Side-chain swaps in a nanobody against a DUF4176 protein

Our target is a DUF4176 domain-containing protein from Bacillales, with this sequence: MNEQFQSRSIDKGNDLLPIGTVLKIDGVEPFIMIYGRKQNQVDGDGKMWDYVGCPYPQGHLSTNTNLFFQHEDIAEVVFKGFETEGELAFRKELDRLLATKDV

Our starting binder is a nanobody, numbered sequentially rather than by an antibody scheme: EVQLVESGGGLVQPGGSLRLSCAASGFTISNSAIGWFRQAPGQEREFVAWIVVEVGMTYYSDSAKGRFTISRDNAKNTVYLQMNSLKPEDTGVYFCAKGRQGSVKGITSISWGQGTQVTVSS

Backbone model:
């Protein structure tokens, strides 16, 4: 089968997505690019967010262009960010650090 | 001094439309995140929509998607909320807010307007 003619959705899966991922959140215009993970808002209630993103293609221009969201808020992954061994290792480190916060 | 003045509220029949305005003074909206919230009697204030004016990034609550549109006019230092296909459930006091960092839960507010009443009733 010729794969270039198949419609494919990028499965977001259950793991944190790499930085540089471009995605859609229902009700948000435009597309959002992930540039940070596992962060708190400066003026927030201490809630840990899975992601902070910026509008694509505008990018990060100020703290006002930040969008904080959880993995479950992602409606569609448009482009999955670049995954190196360093990225995968850091993702595991983030998961390990968060698993220890319960104690 | 930061001021936000809402206008354009009123009584409208179900299915009707209203356009709310939020006129800002004491700051330039182009450097801000501006949002709309609403509050029905006895209810907590709920997020409706926000815009990062600098880039035109917008976000809508589930109840607003497809019916409401947030926009701005930088020359008038004003943010608008166009409300179409209004329902009785949309009744409440609508507040404009100047805030910071957005999330899927709204904006973190630092300044509120006085509010404008919207009543959707036959």
């Amino acid at each position: 089968m010729n794969e270039q003619f198949q419609s494919r959705s990028i499965d977001k899966g259950n793991d944190l997505l790499p930085i540089g991922t471009v995605l859609k959140i229902d009700g948000v215009e435009p597309f959002i690019m992930i540039y940070g993970r596992k962060q708190n808002q400066v003026d927030g209630d201490g809630k840990m967010w899975d992601y902070v993103g910026c509008p694509y293609p505008q990018g990060h221009l100020s703290t006002n262009t930040n969008l904080f969201f959880q993995h479950e808020d992602i409606a569609e992954v448009v482009f999955k960010g670049f995954e190196t061994e360093g990225e995968l290792a850091f993702r595991k480190e983030l998961d390990r650090l968060l698993a220890t916060k319960d104690v | 001094e930061v001021q936000l003045v809402e206008s354009g509220g009123g009584l409208v029949q179900p299915g009707g439309s209203l356009r709310l305005s939020c006129a800002a003074s004491g700051f330039t909206i182009s450097n801000s995140a501006i949002g709309w919230f609403r509050q029905a009697p006895g209810q907590e204030r709920e997020f409706v929509a926000w815009i990062v004016v600098e880039v035109g990034m917008t976000y809508y609550s589930d109840s607003a998607k497809g019916r409401f549109t947030i926009s701005r006019d930088n020359a008038k230092n004003t943010v608008y909320l166009q409300m179409n296909s209004l329902k009785p459930e949309d009744t409440g006091v609508y507040f404009c807010a100047k805030g910071r960092q957005g999330s899927v839960k709204g904006i973190t507010s630092i300044s509120w307007g006085q509010g404008t009443q919207v009543t959707v009733s036959s």

Every structure and outcome you will meet here is computed, and none has been measured.

The first candidate makes two swaps in the binder, A33S in CDR1 and E54L in CDR2, and predicted affinity decreases. In the starting design, A33 only grazes the target's N64, while E54 rests against target L61 and hydrogen-bonds to S62. Leucine cannot make that bond, which may matter, but the candidate has no reliable pose and we cannot separate the swaps. The starting design remains our reference, meaning the best design so far, on which each new candidate is built.

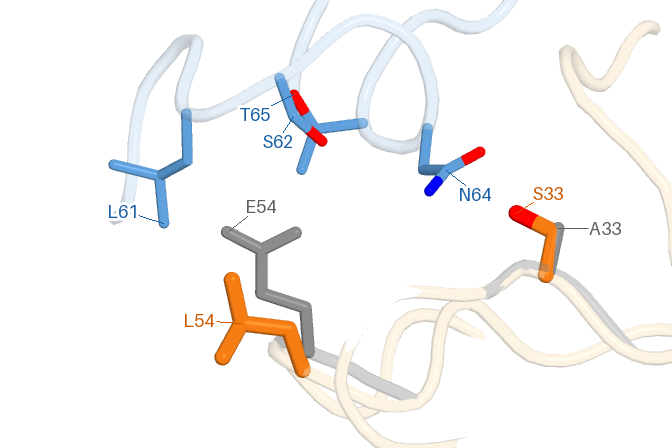
A33S and E54L near target L61, S62, N64 and T65, with old side chains in gray, new ones in orange and target residues in blue. In every panel, a dashed line is a polar contact in that particular model; the text counts only contacts that most of the models share.

Next comes R100G in CDR3, which is predicted to be harmful. The arginine forms a salt bridge with the target's D43, and glycine has no side chain to offer in its place. Losing that polar partner is a plausible cause, though the new binding pose is uncertain.

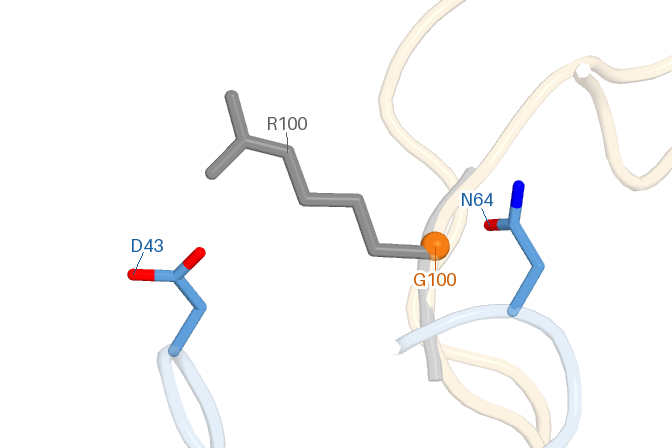
R100G with target D43 and N64.

With G102V, also in CDR3, the modelled interface improves. Glycine contributes a backbone hydrogen bond to target F68. Valine keeps that bond and adds a contact with target L67, while the binder's Q101 shifts its packing from target T63 to Q41. The likely benefit is that a nonpolar side chain now covers a nonpolar neighbour. We carry G102V forward.

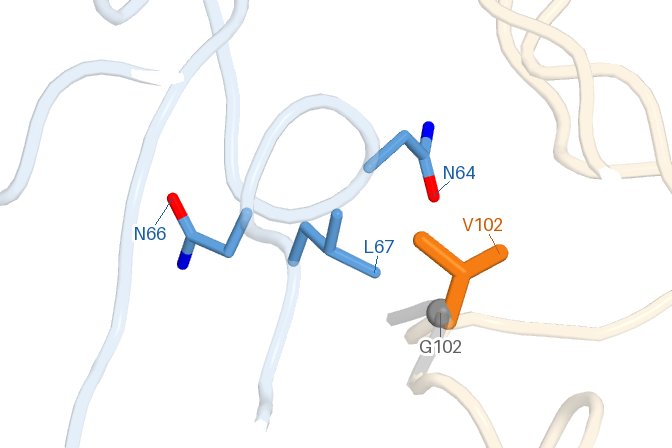
G102V with target N64, N66 and L67.

Now take G56M in CDR2. This candidate is expected to be a stronger binder, and it becomes the reference. Both residues merely brush the target's E29, so the local contacts do not explain the gain. Nearby, binder V55 gains a backbone hydrogen bond to target Q58, and binder M57 trades target T65 for L67, so the effect may come through the way the loop sits.

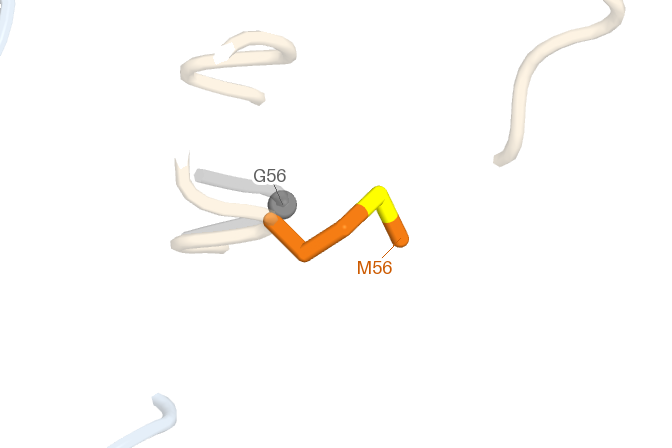
G56M, with no target residue close enough to be drawn.

One position along, we try M57H, and predicted affinity decreases sharply. Methionine lies against the target's P30, P55 and L67, a distinctly nonpolar group. A rigid, polar histidine ring probably suits it poorly, although we have no trustworthy pose to check.

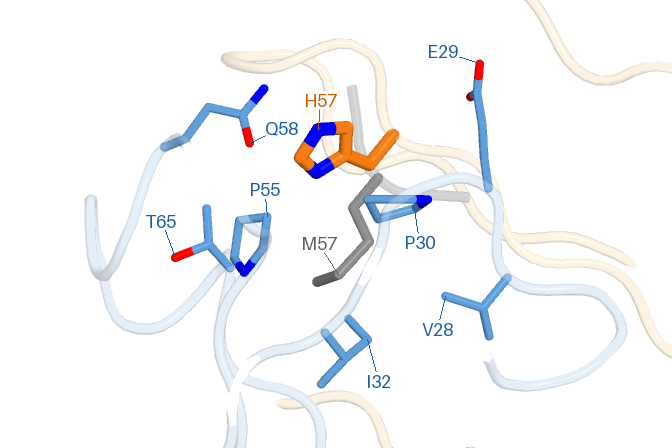
M57H among target residues including P30, I32, P55 and T65.

What about M57V? It too is far inferior by the score. Valine is nonpolar and still touches target P30, P55 and L67, but contacts shift elsewhere. Some are gained, while binder N31 loses its backbone hydrogen bond to target N64, and binder W50 and V52 lose target L67 and T65, respectively. This suggests that being nonpolar is not enough, and that methionine's length and flexibility help its neighbours fit.

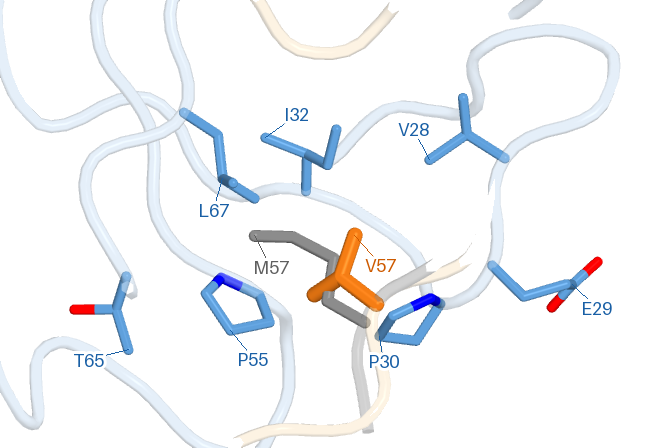
M57V among target residues including P30, P55, T65 and L67.

Back in CDR3, R100T is predicted to be harmless, with no clear gain either. The salt bridge to target D43 gives way to a hydrogen bond with the same residue. Set beside the glycine result, this suggests that a polar partner for D43 is useful but need not be charged. The reference keeps its arginine.

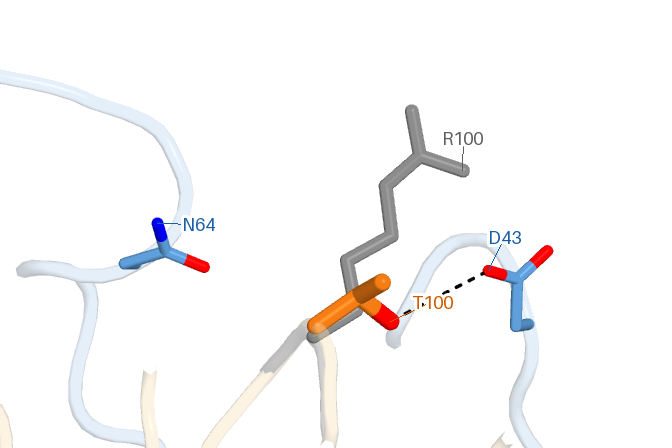
R100T with target D43 and N64.

With V102I, the modelled interface deteriorates. Isoleucine keeps both the contact with target L67 and the backbone bond to F68. However, binder M57 moves from target L67 to T65, and binder V52 loses its own contact with T65. Perhaps one extra carbon is enough to disturb the shared packing, so that valine is about the size this spot accepts.

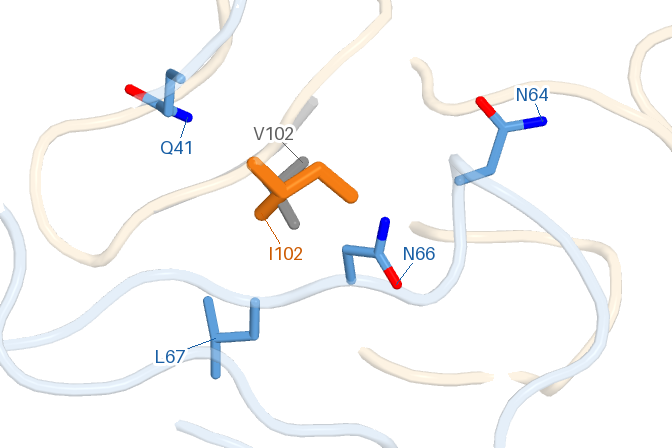
V102I with target Q41, N64, N66 and L67.

Over in CDR1, A33I is predicted to be helpful. Alanine has no consistent contact with the target, whereas isoleucine reaches the target's N64. That added packing may be the benefit, even though binder Q101 and T108 lose their contacts with target F68 and D43, respectively. A33I joins G102V and G56M in the reference.

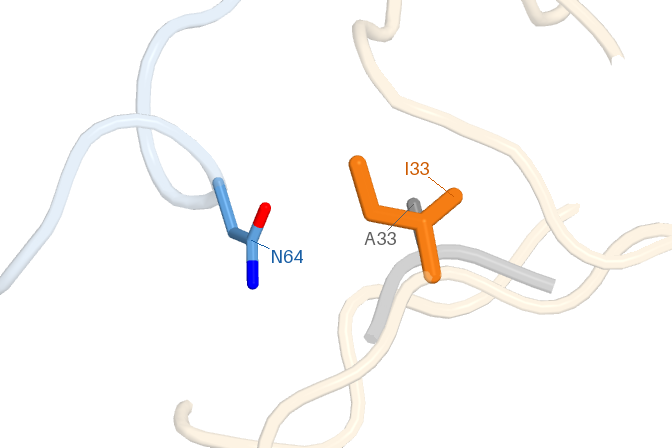
A33I with target N64.

The next candidate carries Q101P in CDR3 and is expected to be a weaker binder. Glutamine leans on target Q41, while proline makes a backbone hydrogen bond to it. Further along the loop, binder V104 picks up target L67 and binder K105 loses target W49. Proline's constrained backbone may reshape the loop unfavorably, but the contacts give no clear cause.

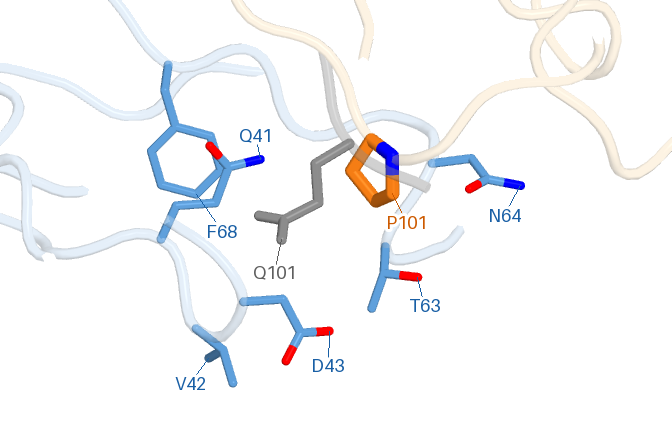
Q101P near target Q41, V42, D43 and F68.

When we combine V52S and E54L in CDR2, predicted affinity decreases. Position 52 gives up packing against target N64 and T65 for a hydrogen bond to the N64 backbone. Position 54 does the reverse, exchanging its hydrogen bond to target S62 for packing against L61 and T65. The original arrangement of polar and nonpolar groups seems to fit better, though either swap could be responsible.

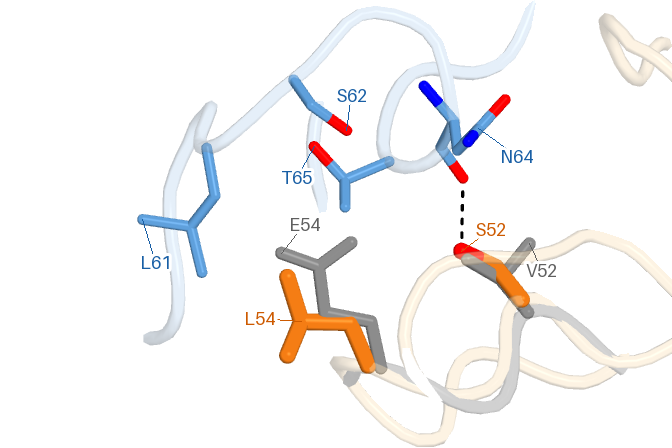
V52S and E54L with target L61, S62, N64 and T65.

Now pair M57Y in CDR2 with V104M in CDR3, and the modelled interface deteriorates greatly. Tyrosine holds on to target P30 and P55 but loses T65 and L67, both of which methionine touches in the current reference. Binder V55 also comes away from target P55 and Q58. Meanwhile, M104 keeps valine's contacts and adds target V28 and L67. The earlier results make position 57 the natural suspect, but this pair cannot prove it.

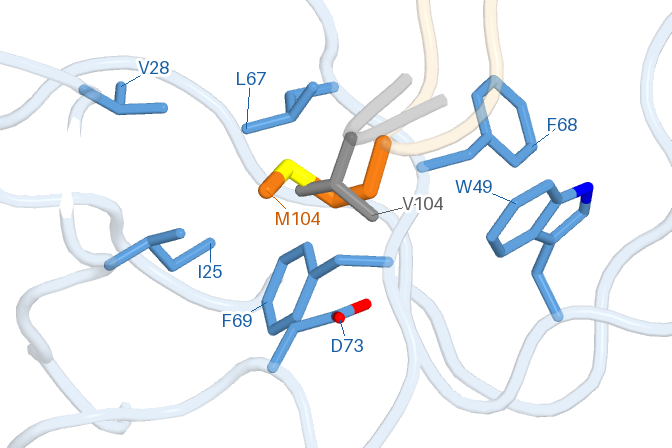
V104M among target residues including I25, V28, L67, F69 and D73.

V104N, on its own, is inferior by the score. Valine sits against the target's I25, F69 and D73, with a backbone bond to F68. Asparagine loses F69, keeps the rest and adds a hydrogen bond to D73, which also gains a salt bridge from binder K105. Notice that the new polar bonds do not rescue the candidate. Presumably they fail to repay the cost of taking an amide out of water and placing it in a partly nonpolar site.

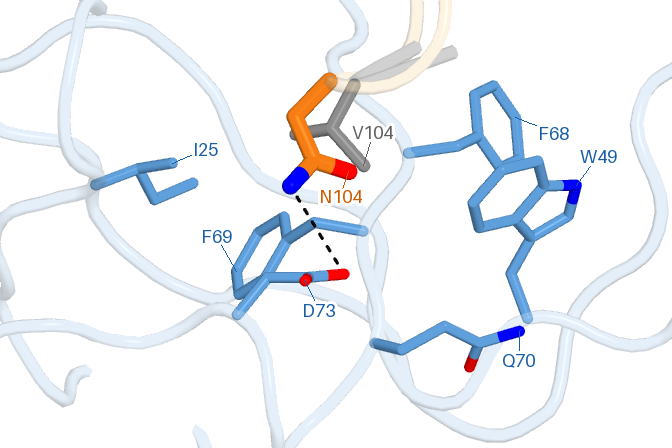
V104N near target I25, F68, F69 and D73.

Next we make I33A together with E54S, and predicted affinity is about unchanged. Alanine only just reaches target N64, and serine gives up the hydrogen bond to target S62, merely skimming L61 and T65. Binder Q101 does regain target F68, but the contacts do not really explain the tie. The swaps may offset each other, so neither I33 nor E54 can be called indispensable. The reference stays as it is.

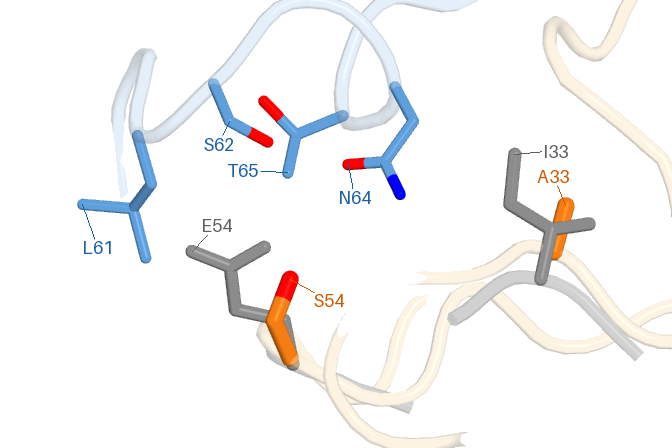
I33A and E54S with target L61, S62, N64 and T65.

M57D is predicted to be very harmful. It removes the methionine that spans target P30, P55, T65 and L67 and substitutes a short, charged side chain. No dependable pose emerges, but we can infer that aspartate would fill this mostly nonpolar site poorly and be costly to bury there.

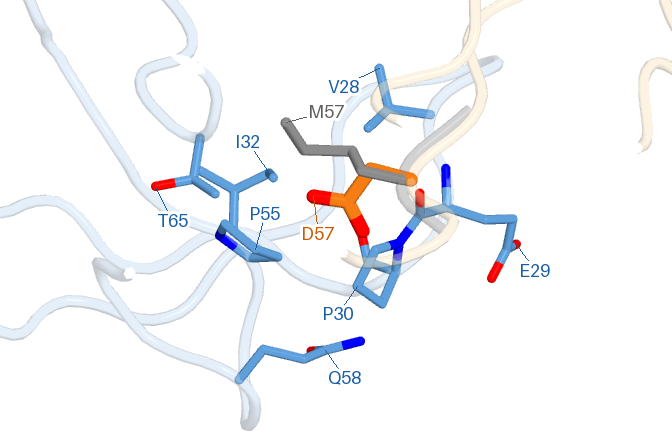
M57D laid onto the earlier design's pose, near target P30, I32, P55 and T65.

Consider T58L with Y59E, both in CDR2. Predicted affinity increases, and both swaps enter the reference. Leucine preserves the backbone hydrogen bond to target E29 and adds packing against that residue. Glutamate lies against target G27 and V28, just as tyrosine did. The extra packing is a tempting explanation, but the swaps arrive together and we cannot credit either alone.

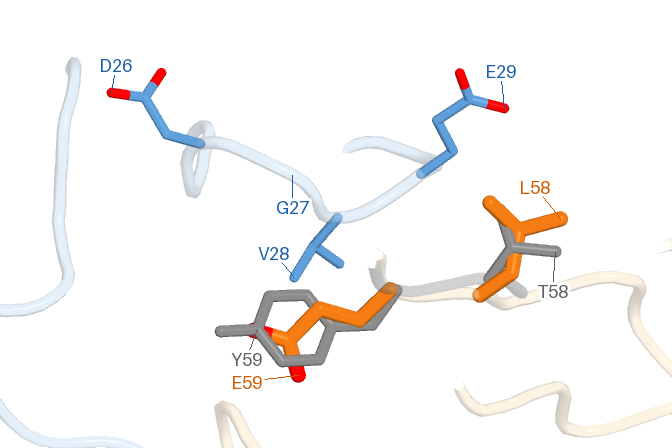
T58L and Y59E with target D26, G27, V28 and E29.

L58F comes out about level by the score. Phenylalanine makes the same backbone bond and packing contact with target E29, so this position appears to accept either nonpolar shape without rewarding extra bulk. We keep leucine.

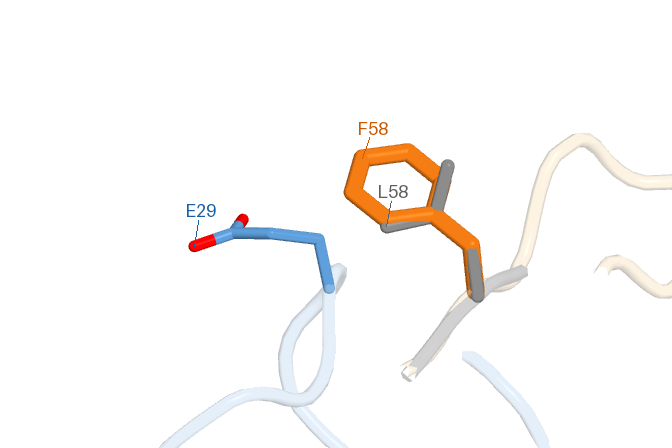
L58F with target E29.

The candidate with E54I and E59Y is expected to be a much weaker binder. Isoleucine replaces the hydrogen bond to target S62 with a contact to L61, and binder V52 loses target N64. Tyrosine touches the same target residues as glutamate, G27 and V28. Each swap also removes a negative charge, and we cannot say how the loss divides between them.

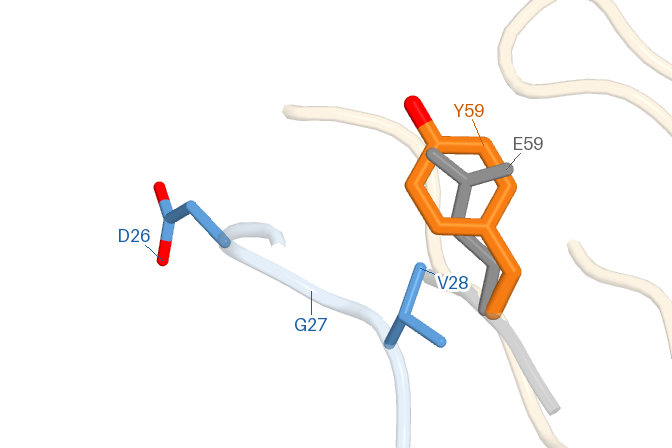
E59Y with target D26, G27 and V28.

The best design overall therefore carries A33I, G56M, T58L, Y59E and G102V. It is expected to be a much stronger binder than the starting design, and its interface is modelled with confidence.

Here is its sequence: EVQLVESGGGLVQPGGSLRLSCAASGFTISNSIIGWFRQAPGQEREFVAWIVVEVMMLEYSDSAKGRFTISRDNAKNTVYLQMNSLKPEDTGVYFCAKGRQVSVKGITSISWGQGTQVTVSS

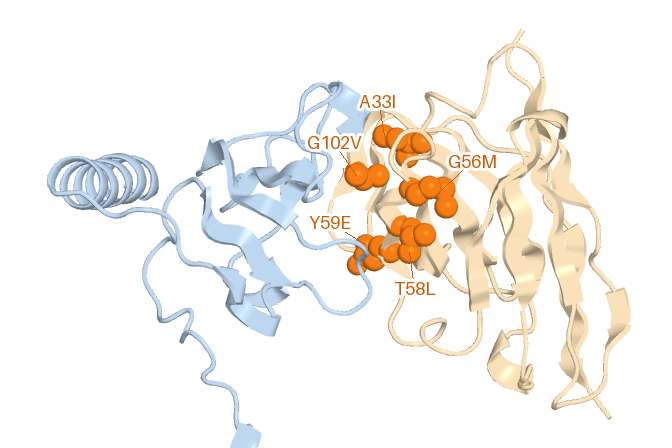
The whole final complex, with the target in pale blue, the binder in pale orange and the side chains that differ from the start as orange spheres.

So what does this target want from a binder? The predictions favor backbone hydrogen bonds flanked by well-fitted nonpolar side chains. Binder residues 58 and 60 pair with the backbone of target E29 and G27, while binder residues 102 and 104 pair with that of target F68. The clearest side-chain preference is for a long, flexible methionine at binder position 57, against target P30, P55, T65 and L67. Valine is favored at 102, beside target L67, and at 104, beside target I25 and F69. Position 100 does best with a polar partner for target D43, either arginine or threonine.

With less certainty about the reasons, the predictions also favor the binder's I33, M56 and the pair L58 and E59, with phenylalanine acceptable at 58. They argue against short, charged or ring-shaped side chains at 57, glycine at 100, proline at 101, glycine or isoleucine at 102, and asparagine at 104. They also lean toward keeping position 54 polar, since every candidate with leucine or isoleucine there fares worse, though always in the company of a second swap.